Researcher: The target is a DUF2344 domain-containing protein from Pseudothermotoga, and the chain we have may be only one domain of it.
Target sequence: MFAIVRYKKYGLIRFLSAIETSNAIERNLRRSGLPLIMTEGFHQKVKVSYLDPVPTGVINLALYVRIAFKNKVEALNKLKRTSLCGLYPVKLWWTEMNMNRLVTSYEFRLIIPKSSVDISRYDEEKPLEVPEKRKYGLVKDFFHQVSFDFKGDFAVIKYLQPKDKMVHAKYLYESILNRRDGFLLIECTEAFCNERPLSEILEESSWDTEC
The binder is a 69-residue minibinder.
Starting binder: MEEKYEKLKEKFRERFPDIIEFIKTSDLSDKQKFALLAFIIDKAHELHDEIESSEEVLDAFVDALDEKN

Predicted structure:
Amino acid sequence: MFAIVRYKKYGLIRFLSAIETSNAIERNLRRSGLPLIMTEGFHQKVKVSYLDPVPTGVINLALYVRIAFKNKVEALNKLKRTSLCGLYPVKLWWTEMNMNRLVTSYEFRLIIPKSSVDISRYDEEKPLEVPEKRKYGLVKDFFHQVSFDFKGDFAVIKYLQPKDKMVHAKYLYESILNRRDGFLLIECTEAFCNERPLSEILEESSWDTEC
Amino acid sequence: MEEKYEKLKEKFRERFPDIIEFIKTSDLSDKQKFALLAFIIDKAHELHDEIESSEEVLDAFVDALDEKN
């Protein structure tokens, strides 16, 4: 049977690579003493799957992990007790859902000093090219529903990225920077199945939930 | 929704009173304001089992800065 766990990855841990992050989550799972299903073969590993990785340095508030269990147990508190600082399991849904088949896009939030940006430079029709990833199009093809909000001395920029069109946030913010000052914060805040948050779908479809 | 949001802001102010007082009494540069905000956001994520804390933290931080005036 399966459960999906939502982790948050923050602080200095956000700089771990995708591989280092998955190793840290597997360590959390193994240390928990939970009834986990292991992979077959010589080097047995915990049977888990992940959504698409976000760029290193991004705070990931939507790090969903699908875990195979031998049986249902009260799992979340044990995972919390053995979790690393900066990589913390927030919620668990008991479900057979395969989230990788459903997720279409990811939601991001960028926080940056207001003095660093000039939003009049934003042009969604501008060509965007990432030759090293063979991705070409317009800004609007990679960054959907872009919104700008100003809160005191800060700008908050929100957007969605289709999973097949994910590129580094720099391809958005470098076009609108007045000057580089190096201070910005990027968060992945949710995964979406079309227009619906994954967390909302998990609440509806799970047969049990742990908080 | 608005009531839940205001309750979260109250929780933040209860957890970080020394930082709020520091913000109110300091003449911070833009770099210092951002560094402190990033630190507070990291601490909010560490202290709570909740996901949607960064905008509430930002709102509270901005409110504290406006109260200096």
Where does it sit?

Modeller: On a mostly β-strand face of the target. Greasy residues (I111, P113, F154, F183, L185) lie among basic ones (K8, K80, R109, K151, K158, R179), with acidic D153 and E187 between them. The binder covers this with its third and fourth helices and the loop joining them. Poses and outcomes alike are computed; no experiment stands behind them.

Researcher: Take the third helix first: F to D at position 34, D to N at 42 and E to D at 46. Does this mutant enhance binding?

Modeller: No, it is predicted to reduce binding, so the starting design remains the working design. F34 sits among the target's I111, P113, F154, F183, L184 and L185, D42 bonds to the backbone of G11, and E46 rests against Y10. The mutant has no reliable pose, so its new contacts are unknown. A charged D in that greasy pocket is a likely problem, but the three substitutions aren't separated.

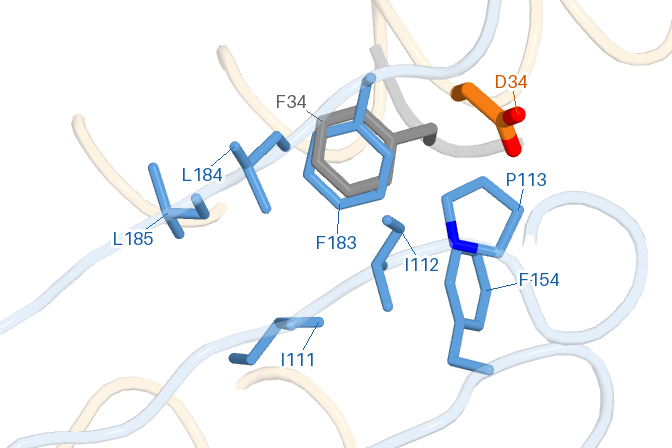
F to D at position 34, with the old side chain in gray, the new one in orange and target residues, including I111, F154 and F183, in blue. Dashes in these pictures mark polar contacts in a single prediction; a bond that most other predictions lack is treated as absent in the text.

Researcher: Could E to Y at position 46, together with I to E at 51 in the loop, give the binder a tighter hold?

Modeller: No, a looser hold is expected, and the working design stands. I51 nestles against the target's R6, K8, L61 and V90, while E46 touches Y10. Again the mutant can't be placed with confidence. E51 could meet K8, but it probably gives up greasy contact with L61 and V90.

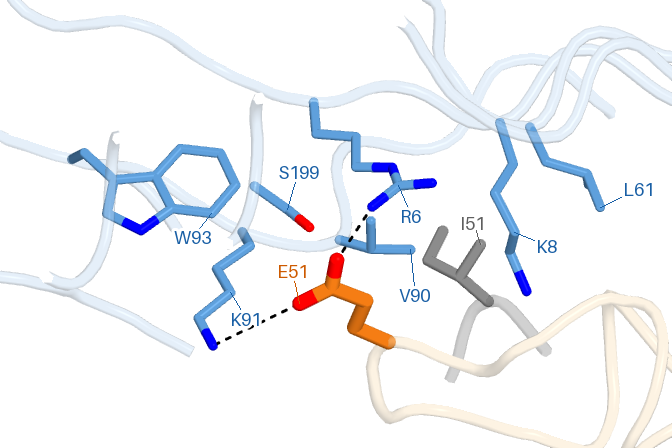
I to E at position 51, near the target's K8, L61 and V90.

Researcher: Now F to L at position 34, H to K at 45 and E to L at 46. How does this mutant bind compared with the working design?

Modeller: Much more weakly, by prediction, so it is dropped. L34 stays greasy but is smaller and lacks the aromatic ring. H45 starts with a backbone hydrogen bond to K8, another bond to E187, and contact with Y10 and L61; K45 may bring unwelcome positive charge near K8. With no dependable pose, the blame can't be divided.

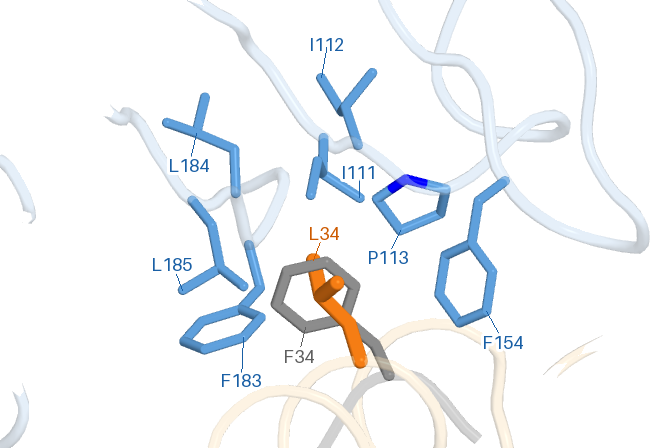
F to L at position 34, facing target residues such as I111, F154 and L185.

Researcher: What about D to E at position 49 in the loop, plus A to L at 64 on the fourth helix? Is binding enhanced?

Modeller: Yes, the prediction is enhanced binding, and both substitutions carry forward. The contacts don't explain it well. D49 pairs with K80 and bonds to Y88, whereas E49 only grazes K8 in the new pose. Position 64 has no steady contact before or after. Elsewhere, S54 gains a backbone hydrogen bond to E187, but I41 loses L185.

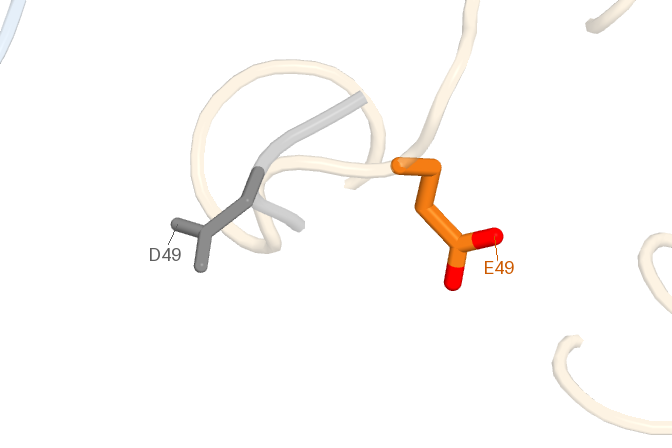
D to E at position 49, with the old binder laid onto the new pose and no target residue close enough to be drawn.

Researcher: Staying in the loop, could E to D at position 50 and E to K at 52 tighten the hold?

Modeller: Yes, a tighter hold is predicted, and both are kept. Neither has an obvious direct effect: 50 has no steady contact, and 52 brushes L61 and T189 either way. Nearby, H48 regains a backbone hydrogen bond to K8 and S53 gains one to E187. The loop may simply settle better, though that is a guess.

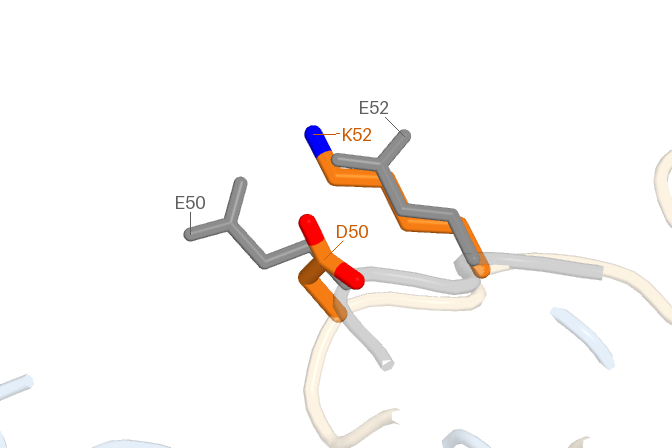
E to D at position 50 and E to K at 52, with no target residue close enough to be drawn.

Researcher: Next, K to V at position 33, E to Q at 49 and S to Y at 54. How does the mutant compare?

Modeller: It is predicted to bind far more weakly, so the working design is unchanged. K33 pairs with D153, E49 now pairs with K80 and bonds to Y88, and S54 bonds to E187. V33 and Q49 both give up a charge that has an opposite partner, and Y54 is much bulkier than S. No trustworthy pose shows which matters most.

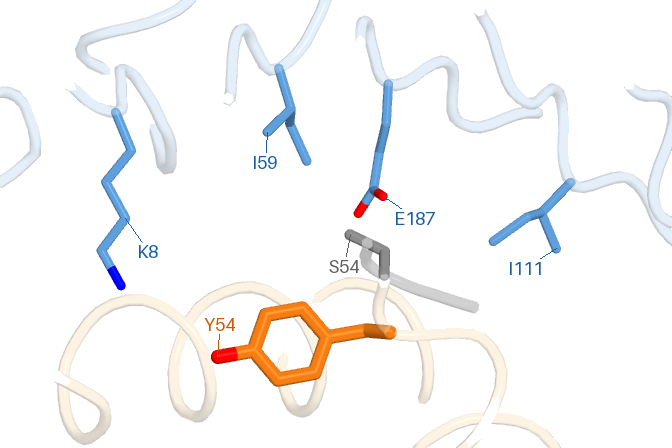
S to Y at position 54, beside the target's I111 and E187.

Researcher: Suppose L becomes F at position 37, S becomes D at 54 and D becomes N at 66. Does that enhance binding?

Modeller: No, a large reduction is predicted, and none is kept. F37 still meets F154 and adds I111, while position 66 touches nothing steadily. D54 keeps the backbone bond to E187 but sets one negative charge against another. That repulsion is a plausible cause, not an isolated one.

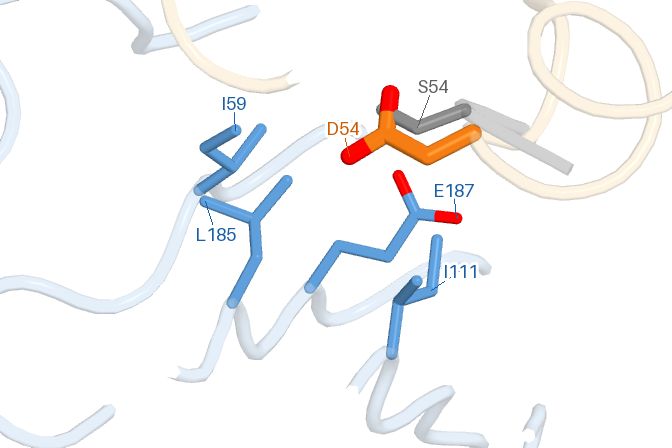
S to D at position 54, close to the target's E187.

Researcher: Could the hold tighten with F to L at position 12, K to E at 31 and L to I at 65?

Modeller: Yes, a much tighter hold is predicted, and all three join the working design. Positions 12 and 65 have no steady target contact. At 31, on the third helix, K rests on F183, while E forms a salt bridge with R179. Opposite charges now meet, which probably helps, though the three arrive together.

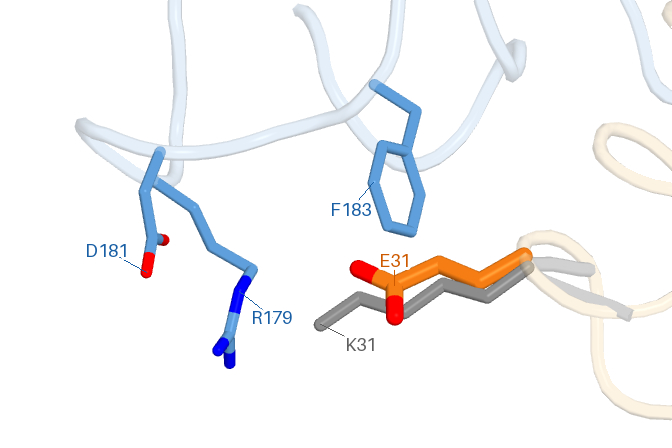
K to E at position 31, near the target's R179 and F183.

Researcher: Try E to K at position 2, with S to T at 54. How does this mutant bind against the working design?

Modeller: Far more weakly, according to the prediction, so it goes no further. Position 2 lies away from the target. T54 bonds to R109 and E187 and touches I111, but the backbone hydrogen bond to E187 is gone. T's extra bulk may disturb that fit, even though the side chain finds partners.

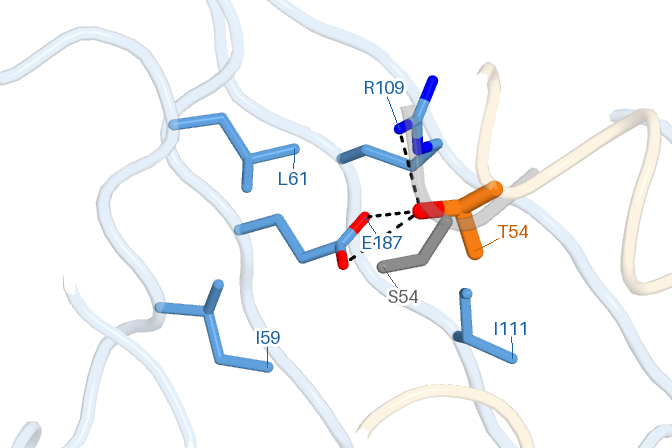
S to T at position 54, with the target's R109, I111 and E187.

Researcher: Then L to F at position 37 and E back to D at 49. Is binding enhanced?

Modeller: No, reduced binding is predicted, and the working design keeps L37 and E49. F37 swaps F154 for I111. D49 regains its salt bridge with K80 and contact with Y88, where E49 merely skims K8 in the current pose. On contacts alone D49 looks good, so they don't explain the result; S53 does lose its bond to E187.

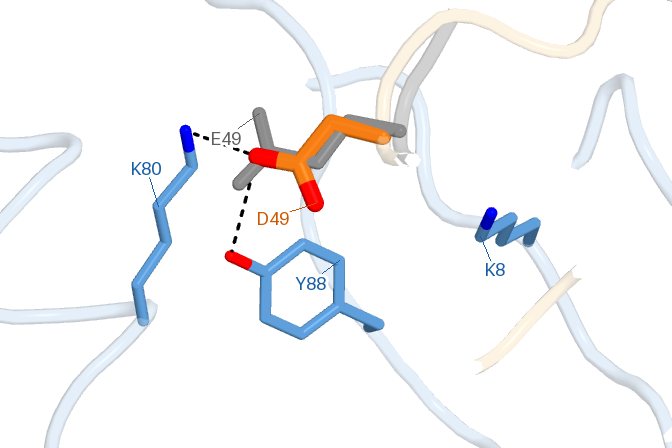
E to D at position 49, near the target's K80 and Y88.

Researcher: Could F to T at position 34 and H to Y at 45 give a tighter hold?

Modeller: No, the hold is predicted to be far looser, and neither is adopted. T34 keeps P113, F154 and F183 but loses I111, I112, L184 and L185. Y45 retains the backbone bond to K8 and adds one to E187. The likeliest weakness is the small, partly polar T, which fills less of the pocket.

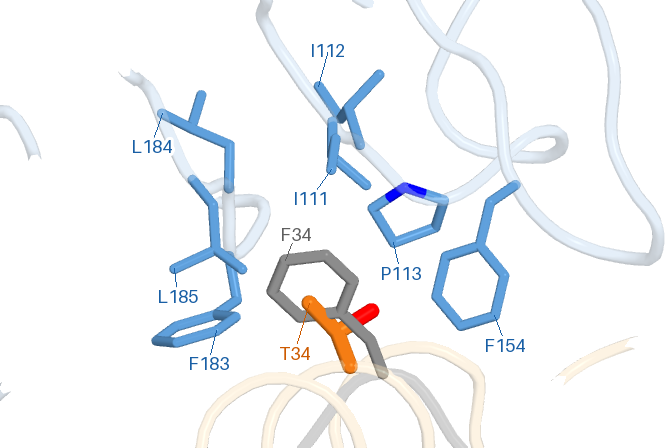
F to T at position 34, in the pocket formed by target residues such as I111, F183 and L185.

Researcher: Along the same helix, what of A to V at position 35 and A to L at 38? How does the mutant compare?

Modeller: It is predicted to bind more tightly, and both substitutions carry forward. A35 makes no steady contact, while V35 rests on F183. A38 only grazes L185, and L38 covers it. Larger greasy side chains against greasy neighbors probably help, although the pair isn't separated.

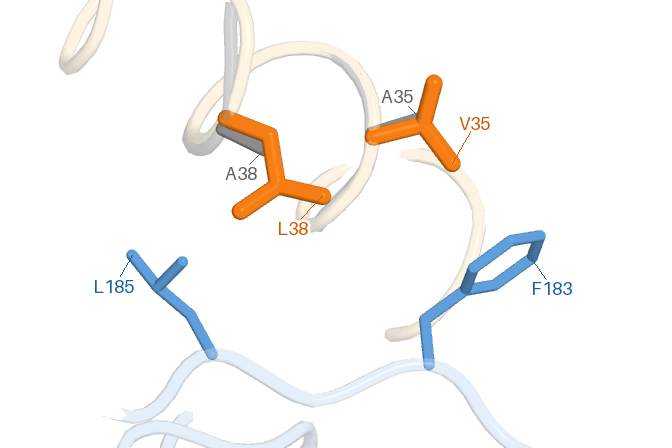
A to V at position 35 and A to L at 38, facing the target's F183 and L185.

Researcher: F to H at position 34, with H to D at 48. Does this mutant enhance binding?

Modeller: No, a large drop in binding is predicted, so the working design stays put. H34 bonds to the backbones of I111 and F183 and still touches F154, yet it is more polar than F, which may suit this pocket poorly. D48 skims K8 just as H48 does. D30 also loses its contacts with P113, S115 and D153.

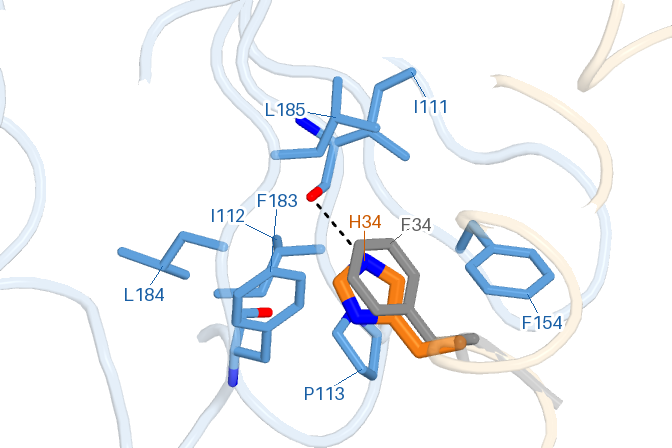
F to H at position 34, among the target's I111, F154 and F183.

Researcher: Could F to Y at position 22, D to N at 27, L to Q at 36 and H to D at 48 tighten the hold together?

Modeller: Yes, a tighter hold is expected, and all four are retained. The first three positions have no steady target contact, and D48 still only brushes K8. However, E49 and I51 each gain a backbone hydrogen bond to K8. D48's charge may suit this basic spot, but the contacts can't assign the credit.

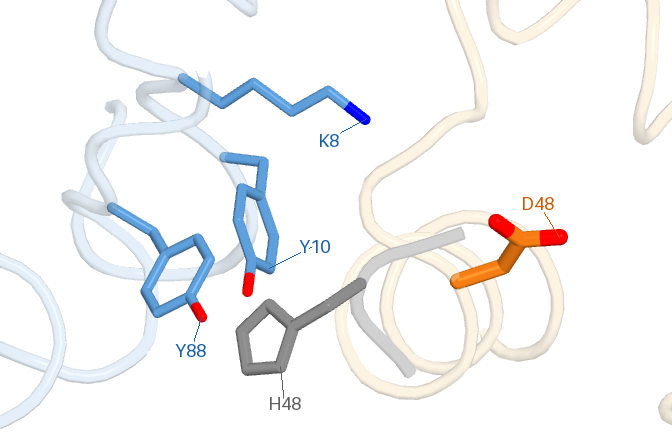
H to D at position 48, close to the target's K8.

Researcher: Now F to Y at position 34, I to F at 41 and L to D at 58. How does the mutant bind relative to the working design?

Modeller: Much more weakly, the prediction says, and nothing is kept. Y34 adds a hydroxyl to a ring surrounded by greasy residues. I41 rests on L185, and L58 on K151 and F154. D58 might attract K151 but is a poor match for F154. The pose is unreliable, so the causes stay tangled.

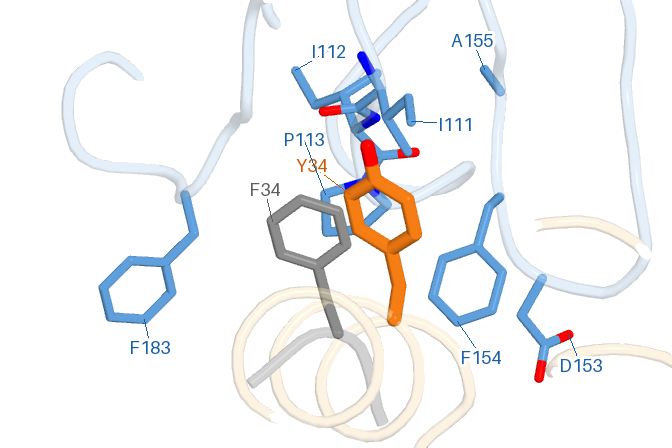
F to Y at position 34, with the mutant laid onto the earlier design's pose near the target's I111, F154 and F183.

Researcher: L to M at position 38 and S to F at 53: is binding enhanced?

Modeller: No, a severe reduction is predicted, leaving the working design as it is. M38 leaves L185 and only grazes R14 and F183. F53 trades a hydrogen bond to E187 for contact with T189. Losing a polar partner for acidic E187 is one likely cost, but both substitutions change contacts.

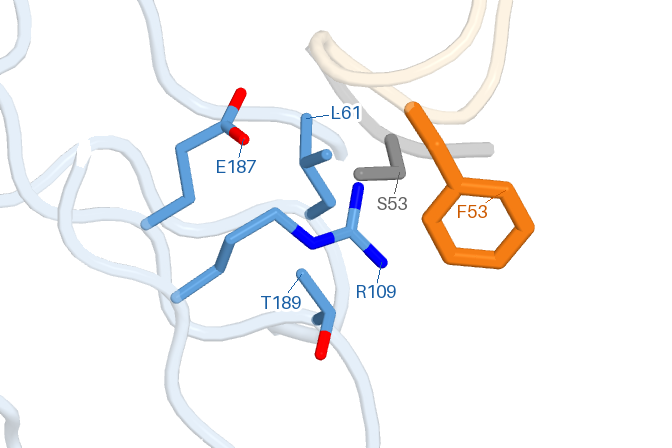
S to F at position 53, near the target's E187 and T189.

Researcher: Could E to T at position 49, K to R at 52 and V to M at 62 improve the hold?

Modeller: No, a looser hold is predicted, and all three are set aside. E49 now pairs with K80 and bonds to K8 and Y88; T49 keeps only contact with Y88. M62 holds F154 but loses K151 and G152. R52 changes little. T's missing charge is a reasonable suspect.

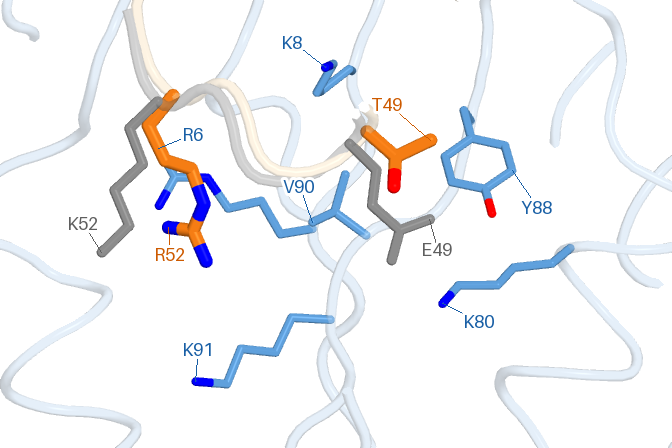
E to T at position 49 and K to R at 52, around the target's K8, K80 and Y88.

Researcher: And D to E at position 42, H to N at 45, L to Y at 58 and D to N at 59?

Modeller: This mutant is predicted to bind far more weakly than the working design, which is retained. D42 bonds to G11's backbone, H45 bonds to K8, L58 covers F154, and D59 pairs with K151. N59 loses the charge that attracts K151, a probable cost, but there is no dependable pose and no way to separate the four.

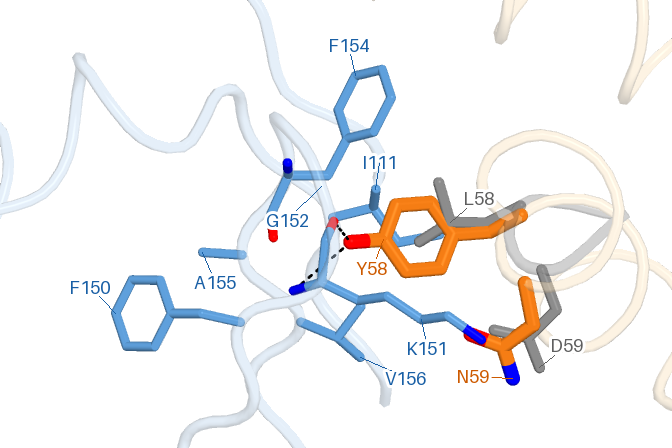
L to Y at position 58 and D to N at 59, beside the target's K151 and F154.

Researcher: So which design ends up best?

Modeller: The one that took in Y22, N27, Q36 and D48. It is predicted to bind far better than the start.
Final binder: MEEKYEKLKEKLRERFPDIIEYIKTSNLSDEQKFVQLLFIIDKAHELDEDIKSSEEVLDAFVDLIDEKN

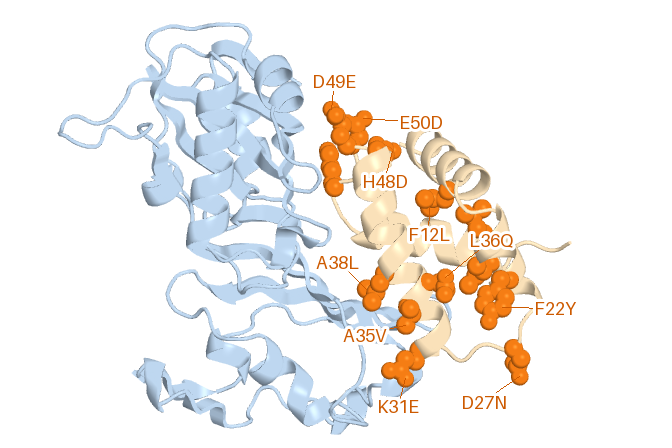
The whole final complex, with the target in pale blue, the binder in pale orange and the side chains that differ from the start as orange spheres.

Researcher: What does this target want from a binder?

Modeller: The predictions favor a large, greasy aromatic at 34: D, L, T, H and Y all appear in losing mutants, though always with other substitutions. Around it, they favor V35, L37, L38, I41, L58 and V62 against F154, F183, L185 and their neighbors. Acids suit the basic patches: E31 for R179, E49 for K80, E55 for R109, K151 and K158, and D59 for K151. K33 answers D153. Near E187, small S53 and S54 look best; Y, D and T at 54 all lose, again in company. D42 and H45 also seem worth keeping, as does I51 in the loop. What to avoid is polarity in the F34 pocket, negative charge or bulk facing E187, and loss of charges that already have partners. Since most substitutions come bundled, these are leanings, and a new contact alone doesn't guarantee a better prediction.